The binder, a nanobody, covered a surface of the acyl-CoA thioesterase from an Ignavibacteriota bacterium made up of the N-terminal strand, neighboring strands and loops, and the helical end of the chain. Each effect on binding described here came from a computed score of a modelled complex, and nothing was measured.

Target sequence: MYSVEYKVMFSDTDPGGIMFFANYFKIAHFAYEQFFASFNLKKNYFQNDEFVIPIINSNGDFKAPVKFGDTIICGVFVEKIGTTSFTLNYELLVNDRIAAEIKTTHVFVKKSDFKKAELPEDLKECLKQHSI

Starting nanobody: QVQLVESGGGLVQAGGSLRLSCAASGATFSELTMTWFRQAPGKEREFVAAVSSSGRMATYLPSVKGRFTISRDNAKNTVYLQMSSLKPEDTAVYYCGGGRYGDARDPSGIDYWGQGTQVTVSS

Predicted starting complex, target first:
């Protein structure tokens, strides 16, 4: 399992000082980017001429308020690996409590025609190492 | 600072079971991902299992999946490794580790280490 630390910024909160719900997804995506970077793969799957990895579905469950100055620990977990897709779960913790649970489903797609493509073996192998 | 102390190691026959415990002292245990590693003589430390800070998510080395169970009790600041169907190749020093963030399977992602407990599986 992989995790990142994120310190909640003033700009992440609403006027009452509570995390605006959409920023949970932005923080989860930040963790996803760091997670992929940790694979040390030569190919940058976020920026290349051949493929894109769009998110086709996302879910959020918001369990506790998060405030300016809080430190989030966001854990990233691989729930499912399909032929052309994978599903990530995120557990966002503040002070040993789950503040939010996020899920995203990602599809591997060719840029040339926007059709689904099989996950590359190097990427699939890294994802398998983090499967729950 | 967090201090980690492993216990429960020993000699066991192949096919037997052991339960390892790792007691933590310090205020931040509930924020850590807790991990078990093992090291056989002449080998590098090997990831065995990790459990998320909430205790809800666990991952395992493929060769131990289904035989080993990692769990934690945040009220007792303790992480456990229940080992069953033990094999001679499971013989190693088992280390408890805790990390705030990063890759829990990589030793570089571990901020705190225990001193280890010996597990010996005889054939």
């Amino acid at each position: 399992m992989y995790s990142v630390e994120y310190k909640v910024m003033f700009s992440d909160t609403d006027p009452g000082g509570i995390m605006f719900f959409a920023n949970y997804f932005k923080i989860a995506h930040f963790a996803y980017e760091q997670f992929f970077a940790s694979f040390n793969l030569k190919k940058n799957y976020f920026q290349n001429d051949e493929f894109v990895i769009p998110i086709i579905n996302s879910n959020g469950d918001f369990k506790a308020p998060v405030k300016f100055g809080d430190t989030i620990i966001c854990g990233v977990f691989v729930e499912k690996i399909g032929t052309t897709s994978f599903t990530l779960n995120y557990e966002l913790l503040v002070n040993d409590r789950i503040a939010a649970e996020i899920k995203t489903t990602h599809v591997f797609v060719k840029k040339s025609d926007f059709k689904k493509a099989e996950l590359p073996e190097d990427l699939k192998e890294c994802l398998k190492q983090h499967s729950i | 600072q967090v201090q980690l102390v492993e216990s429960g190691g020993g000699l066991v026959q192949a096919g037997g079971s052991l339960r390892l415990s790792c007691a933590a002292s310090g205020a931040t245990f509930s924020e850590l991902t807790m991990t078990w590693f093992r090291q056989a003589p002449g080998k590098e430390r090997e990831f065995v299992a990790a459990v998320s800070s909430s205790g809800r998510m666990a991952t395992y080395l493929p060769s131990v999946k289904g035989r080993f169970t990692i769990s934690r009790d945040n009220a007792k600041n303790t992480v456990y490794l229940q080992m069953s169907s033990l094999k001679p190749e499971d013989t190693a020093v088992y280390y408890c580790g805790g990390g705030r963030y990063g890759d829990a399977r990589d030793p570089s992602g571990i901020d705190y280490w225990g001193q280890g407990t010996q597990v010996t599986v005889s054939s």

Residues are numbered sequentially along each chain, with no antibody numbering scheme. At the start, the binder's CDR1 lay beside target D96, and CDR2 spanned target M1, F77, E91, I98, E101 and I132. CDR3 ran along target residues 1 to 5 and reached Q129 and H130. Each variant was made from, and compared with, the best design so far.

## Variant 1: position 31

Mutating E to S at position 31 in CDR1 improved predicted binding. The glutamate had only grazed target N95 and D96, whereas the serine formed a backbone hydrogen bond to D96. Removing a negative charge beside an aspartate may have let the loop settle closer. S31 was carried forward.

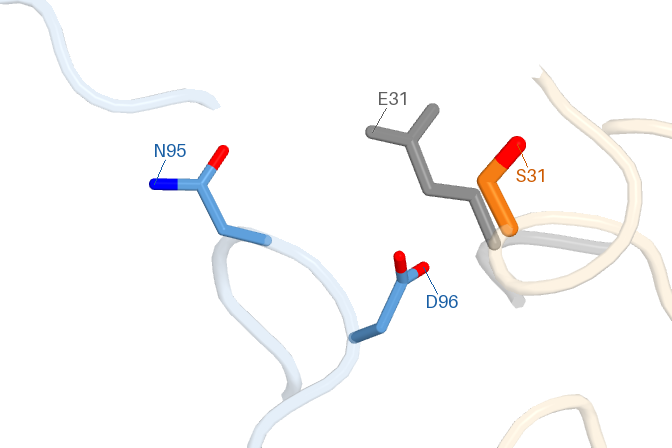
E to S at binder position 31 near target N95 and D96, with the old side chain gray, the new one orange and target residues blue. Throughout, dashed lines are the polar contacts of just the one model drawn; the text goes by what most predictions agree on, which may be fewer bonds.

## Variant 2: positions 57 and 102

With M to Y at position 57 and G to V at position 102, the modelled interaction became much weaker. Binder M57 had rested against target F77, and G102 had hydrogen-bonded to target S3, backbone to backbone. The variant could not be placed reliably, and this pair alone did not show which mutation was responsible.

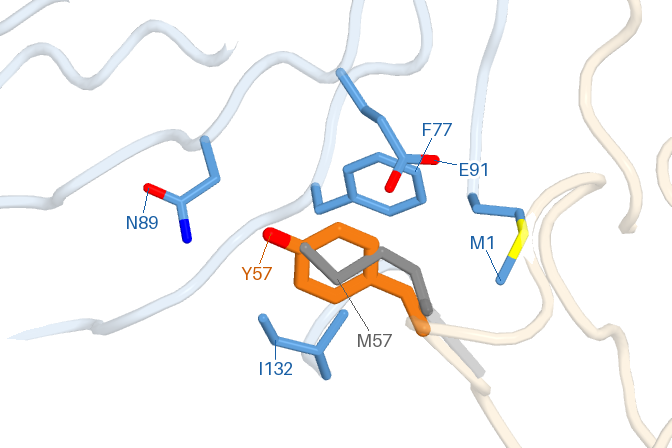
M to Y at binder position 57, with target M1, F77, N89, E91 and I132.

## Variant 3: positions 103 and 105

D to R at position 103, together with R to Y at position 105, greatly reduced predicted binding. Binder D103 had contacted target Y2, while R105 had lain against target Q129 and H130 and hydrogen-bonded to Q129. No dependable binding mode emerged. Rearranging the charges in CDR3 may have disrupted its fit, but the two effects could not be separated.

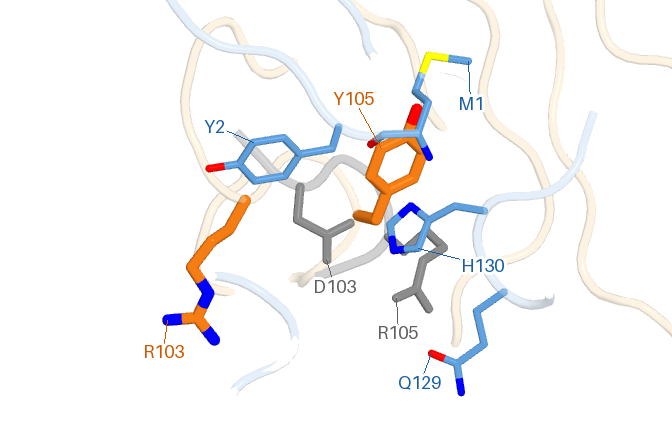
D to R at binder position 103 and R to Y at 105, laid onto the earlier pose beside target Y2, Q129 and H130.

## Variant 4: positions 31 and 102

The variant carrying S to Y at position 31 and G to W at position 102 was far inferior by the score, and its placement was uncertain. Both original residues were small and had made backbone hydrogen bonds, binder S31 to target D96 and binder G102 to target S3. An aromatic ring at either site could have prevented that close approach.

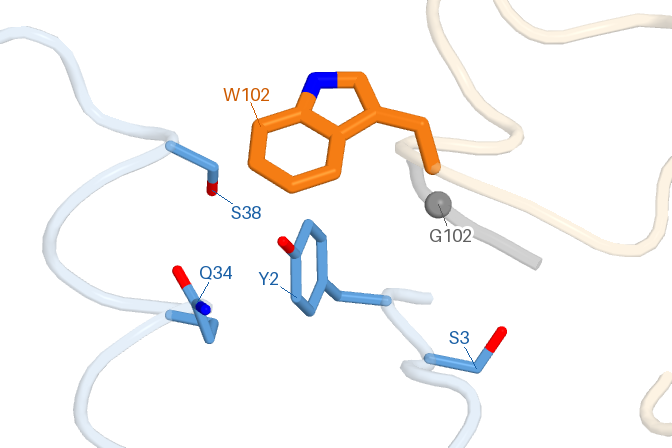
G to W at binder position 102, laid onto the earlier pose near target Y2, S3, Q34 and S38.

## Variant 5: positions 101 and 102

Predicted binding fell sharply with Y to W at position 101 and G to A at position 102. Binder Y101 had covered target S3, V4 and E5, next to the backbone pairing made by G102. The model found no convincing arrangement. Even a methyl group at 102 may have been too much, although the larger ring at 101 could also have contributed.

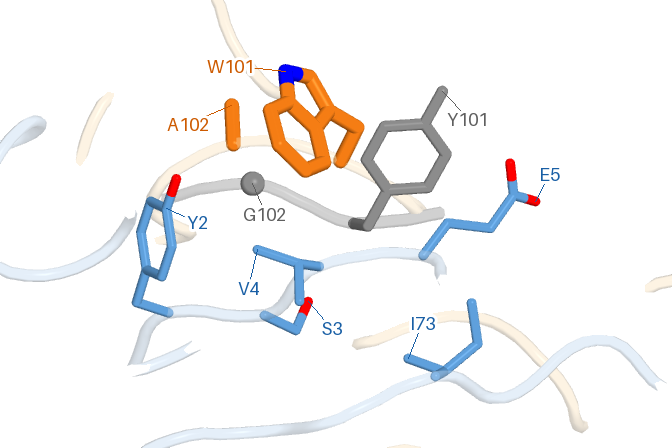
Y to W at binder position 101 and G to A at 102, laid onto the earlier pose along target Y2 to E5.

## Variant 6: positions 30 and 31

Changing S to W at position 30 and S to G at position 31 made the modelled interaction much weaker. Both binder serines had hydrogen-bonded to target D96, S31 through its backbone. The variant had no well-defined placement. Tryptophan added bulk and glycine added flexibility, and either might have unsettled this polar contact.

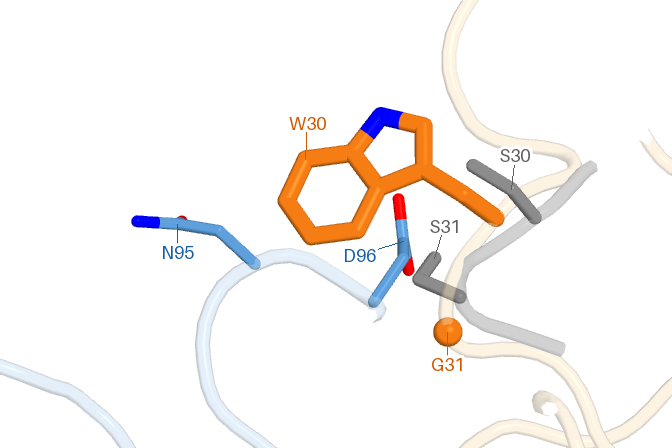
S to W at binder position 30 and S to G at 31, laid onto the earlier pose beside target N95 and D96.

## Variant 7: position 31

On its own, S to W at position 31 greatly reduced predicted binding. The serine's backbone hydrogen bond to target D96 gave way to a complex that could not be modelled with confidence. This single mutation suggested that there was little room for a large ring against the D96 loop.

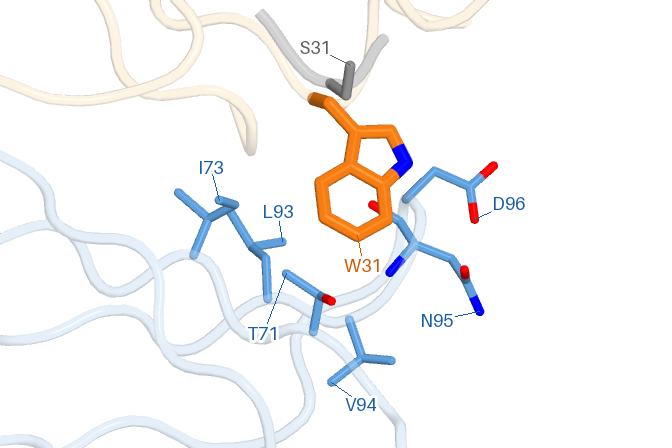
S to W at binder position 31, with target I73, L93, N95 and D96.

## Variant 8: positions 30 and 59

S to L at position 30 with T to S at position 59 was inferior by the score. Binder L30 still touched target D96 but lacked the serine's hydrogen bond. Binder T59 had nestled against target M1 and I132, whereas S59, a methyl group smaller, only brushed M1 and S131. These losses apparently outweighed the end of a like-charge approach between binder R56 and target K63.

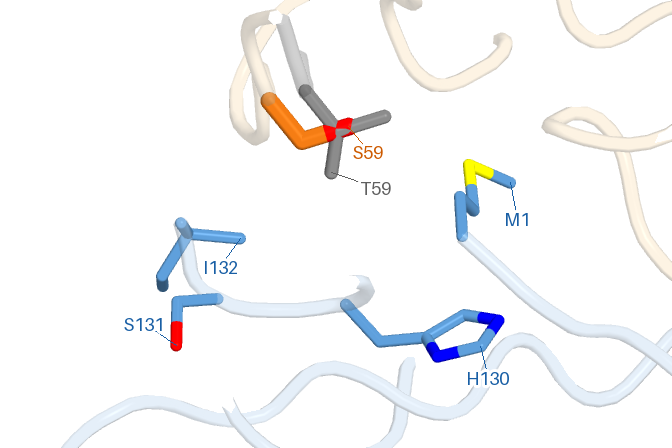
T to S at binder position 59, with target M1, H130, S131 and I132.

## Variant 9: positions 56 and 102

The modelled interaction weakened greatly after R to K at position 56 and G to M at position 102. Binder R56 had formed a salt bridge with target E101 and contacted I98, though it lay close to the positive K63. No reliable placement was obtained. Because lysine kept the charge, crowding of the backbone pairing between binder 102 and target S3 was the likelier, though unproven, cause.

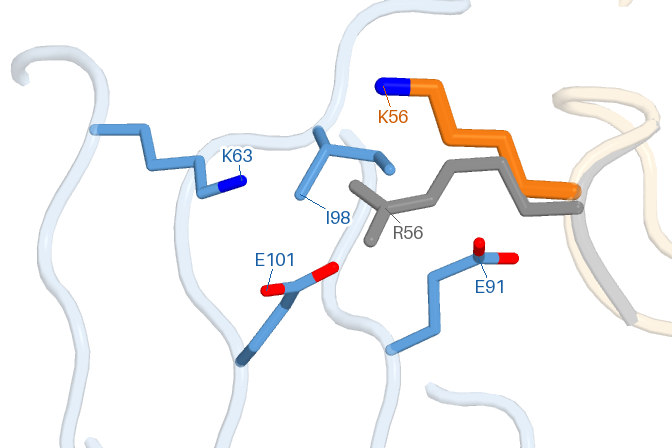
R to K at binder position 56, with target K63, E91, I98 and E101.

## Variant 10: position 104

A to M at position 104 reduced predicted binding. The methionine kept the backbone hydrogen bond to target M1 and added side-chain contact with it. Binder K65 and D103 also gained hydrogen bonds, to target I132 and H130 respectively. However, binder Y101 lost contact with target S3, G102 lost a hydrogen bond to S3, and R105 lost its bond to target Q129. The longer side chain probably shifted CDR3 at a net cost.

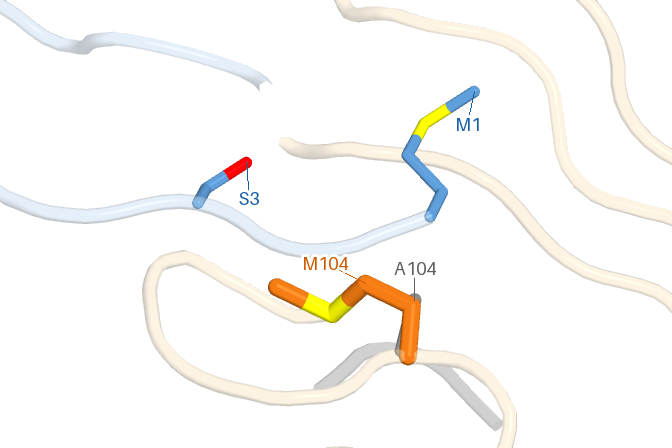
A to M at binder position 104, with target M1 and S3.

## Variant 11: positions 30 and 103

Combining S to H at position 30 with D to Y at position 103 gave a variant far inferior by the score. Binder S30 had hydrogen-bonded to target D96, and D103 had lain against target Y2. Rings may have fitted poorly in place of these short polar side chains, but the predicted complex was too uncertain to show where.

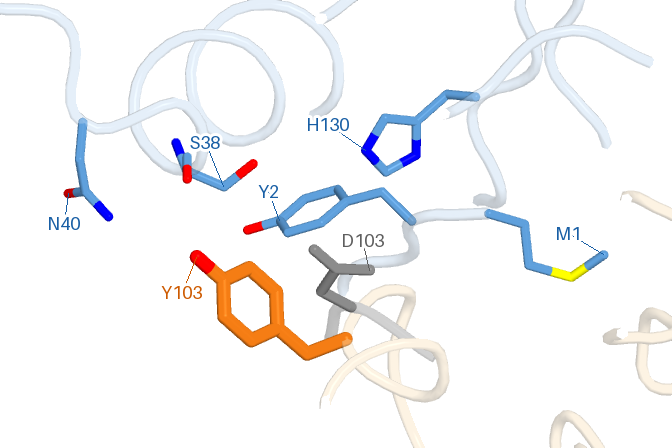
D to Y at binder position 103, laid onto the earlier pose near target M1, Y2 and H130.

## Variant 12: position 57

Introduced alone, M to Y at position 57 strengthened the modelled interaction. Methionine had contacted target F77, while tyrosine also reached E91 and I132. A broad ring with a polar tip plausibly suited this mixed hydrophobic and polar patch. The result also pointed to valine at binder position 102 as the problem in variant 2. Y57 was retained.

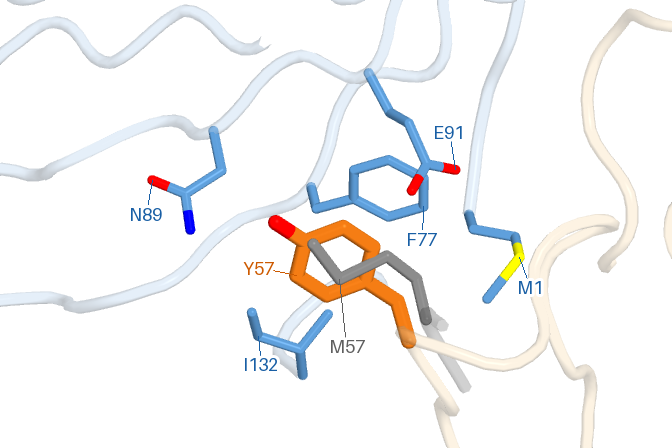
M to Y at binder position 57, among target F77, N89, E91 and I132.

## Variant 13: positions 33 and 57

T to D at position 33 plus Y to F at position 57 lowered predicted binding by a large margin. The contacts did not explain this: binder D33 still met target M1, and F57 still met target F77, E91 and I132. Placing a charge against methionine, losing the tyrosine hydroxyl, or both may have been costly.

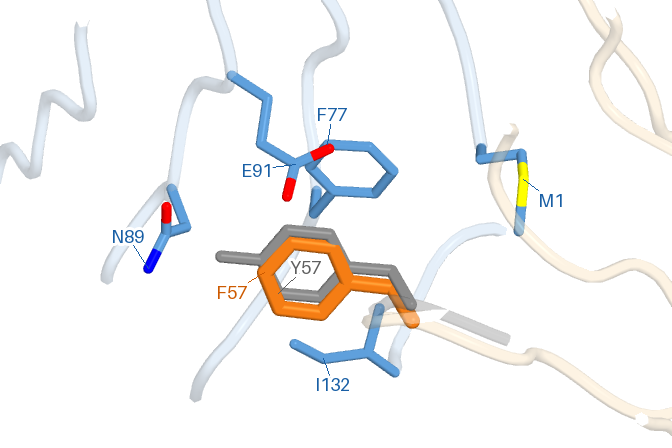
Y to F at binder position 57, with target F77, N89, E91 and I132.

## Variant 14: position 102

The single mutation G to H at position 102 made the modelled interaction far weaker. The glycine's hydrogen bonds to target S3 disappeared, and histidine only skimmed target M1, Y2 and S3. Binder T59 also lost contact with target I132, while a new hydrogen bond from binder Y101 to target E5 did not compensate. Together with the earlier substitutions here, this suggested that the backbone pairing left no space for a side chain.

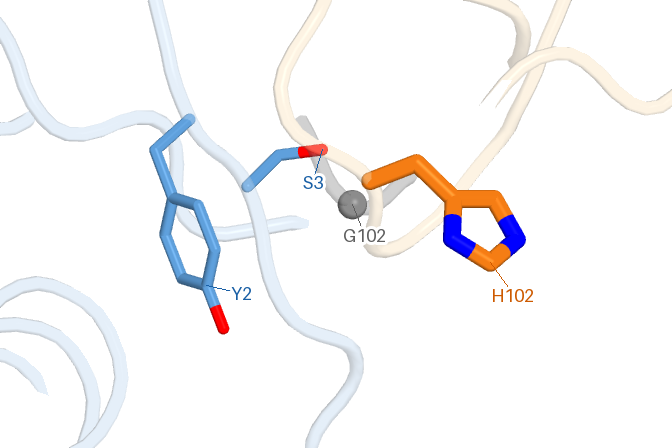
G to H at binder position 102, with target Y2 and S3.

## Variant 15: positions 52 and 100

Predicted binding was greatly reduced by S to T at position 52 with R to V at position 100. Binder S52 had fitted against target M1 and F77, whereas R100 had made only marginal contact with target S3 and I73. The model could not position the variant with any certainty. A branched side chain may have crowded position 52 or reshaped CDR3 at position 100.

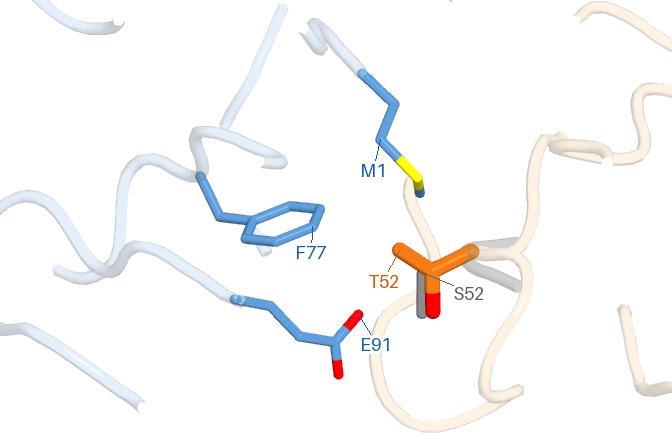
S to T at binder position 52, with target M1, F77 and E91.

## Variant 16: positions 53 and 101

S to F at position 53 with Y to I at position 101 was superior by the score. Binder S53 had scarcely reached target L93, but F53 lay against I73 and L93 and made a backbone hydrogen bond to E91. Binder I101 kept only the tyrosine's contact with target E5. Binder S52 and S54 gained hydrogen bonds to target E91, the S30 bond moved to the backbone of target D96, and T59 left target I132. Filling the hydrophobic patch plausibly helped, though neither mutation was tested alone. Both were kept.

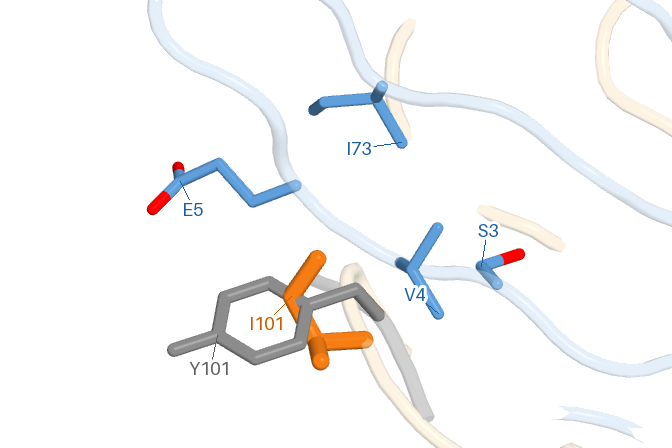
Y to I at binder position 101, with target S3, V4, E5 and I73.

## Variant 17: positions 53 and 105

F to R at position 53 and R to L at position 105 greatly improved predicted binding. Binder R53 kept contact with target L93 and hydrogen-bonded to S3, giving up the phenylalanine's contacts with I73 and E91. Binder L105 stayed against target H130 but lost the arginine's contacts with Q129. The hydrogen bonds newly made by binder S30, S52 and S54 in variant 16 were also lost. Arginine's long stem and polar tip may have suited the span between L93 and S3, but the contacts did not fully explain the gain or assign it to one mutation. Both were carried forward.

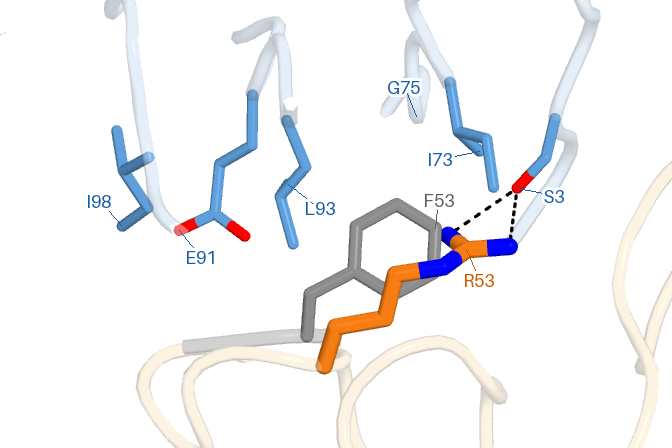
F to R at binder position 53, with target S3, I73, E91 and L93.

## The resulting design

Variant 17 was the best design overall, far superior to the start by the score and with a confidently modelled interface. It carried the new binder residues S31, R53, Y57, I101 and L105.

Final nanobody: QVQLVESGGGLVQAGGSLRLSCAASGATFSSLTMTWFRQAPGKEREFVAAVSRSGRYATYLPSVKGRFTISRDNAKNTVYLQMSSLKPEDTAVYYCGGGRIGDALDPSGIDYWGQGTQVTVSS

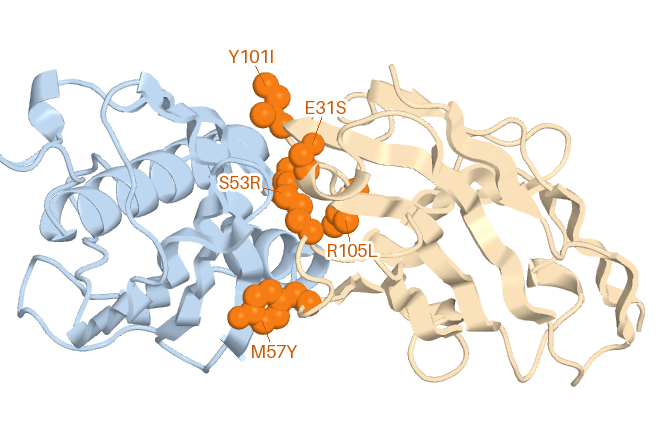
The whole final complex, with the target pale blue, the binder pale orange and side chains that differ from the start as orange spheres.

## What the predictions favored

The predictions favored a CDR3 paired closely with the target's N-terminal strand, through backbone hydrogen bonds from binder G102 to target S3 and from A104 to M1. Every variant replacing the glycine fared much worse, and alanine outperformed methionine at 104. Alongside, binder R100 formed a salt bridge with target E5, I101 contacted V4, and D103 met Y2 and hydrogen-bonded to H130. Binder L105 also lay against H130, so a positive charge was not required there.

In CDR2, the model preferred tyrosine at 57, covering target F77, E91 and I132 and hydrogen-bonding to N89. A long side chain at 53 reaching target L93 featured in two improvements, each with a second mutation. Binder S54 and R56 supplied polar partners for target E91 and E101. Small, uncharged T33 and S52 remained against target M1, and serines at 30 and 31 remained beside the D96 loop.

The clearest things to avoid, by these predictions, were a side chain at binder position 102 and bulk at 31 or 104. Variants with larger residues at 30 or 103, or a charge at 33, also scored poorly, but always in combination with another mutation.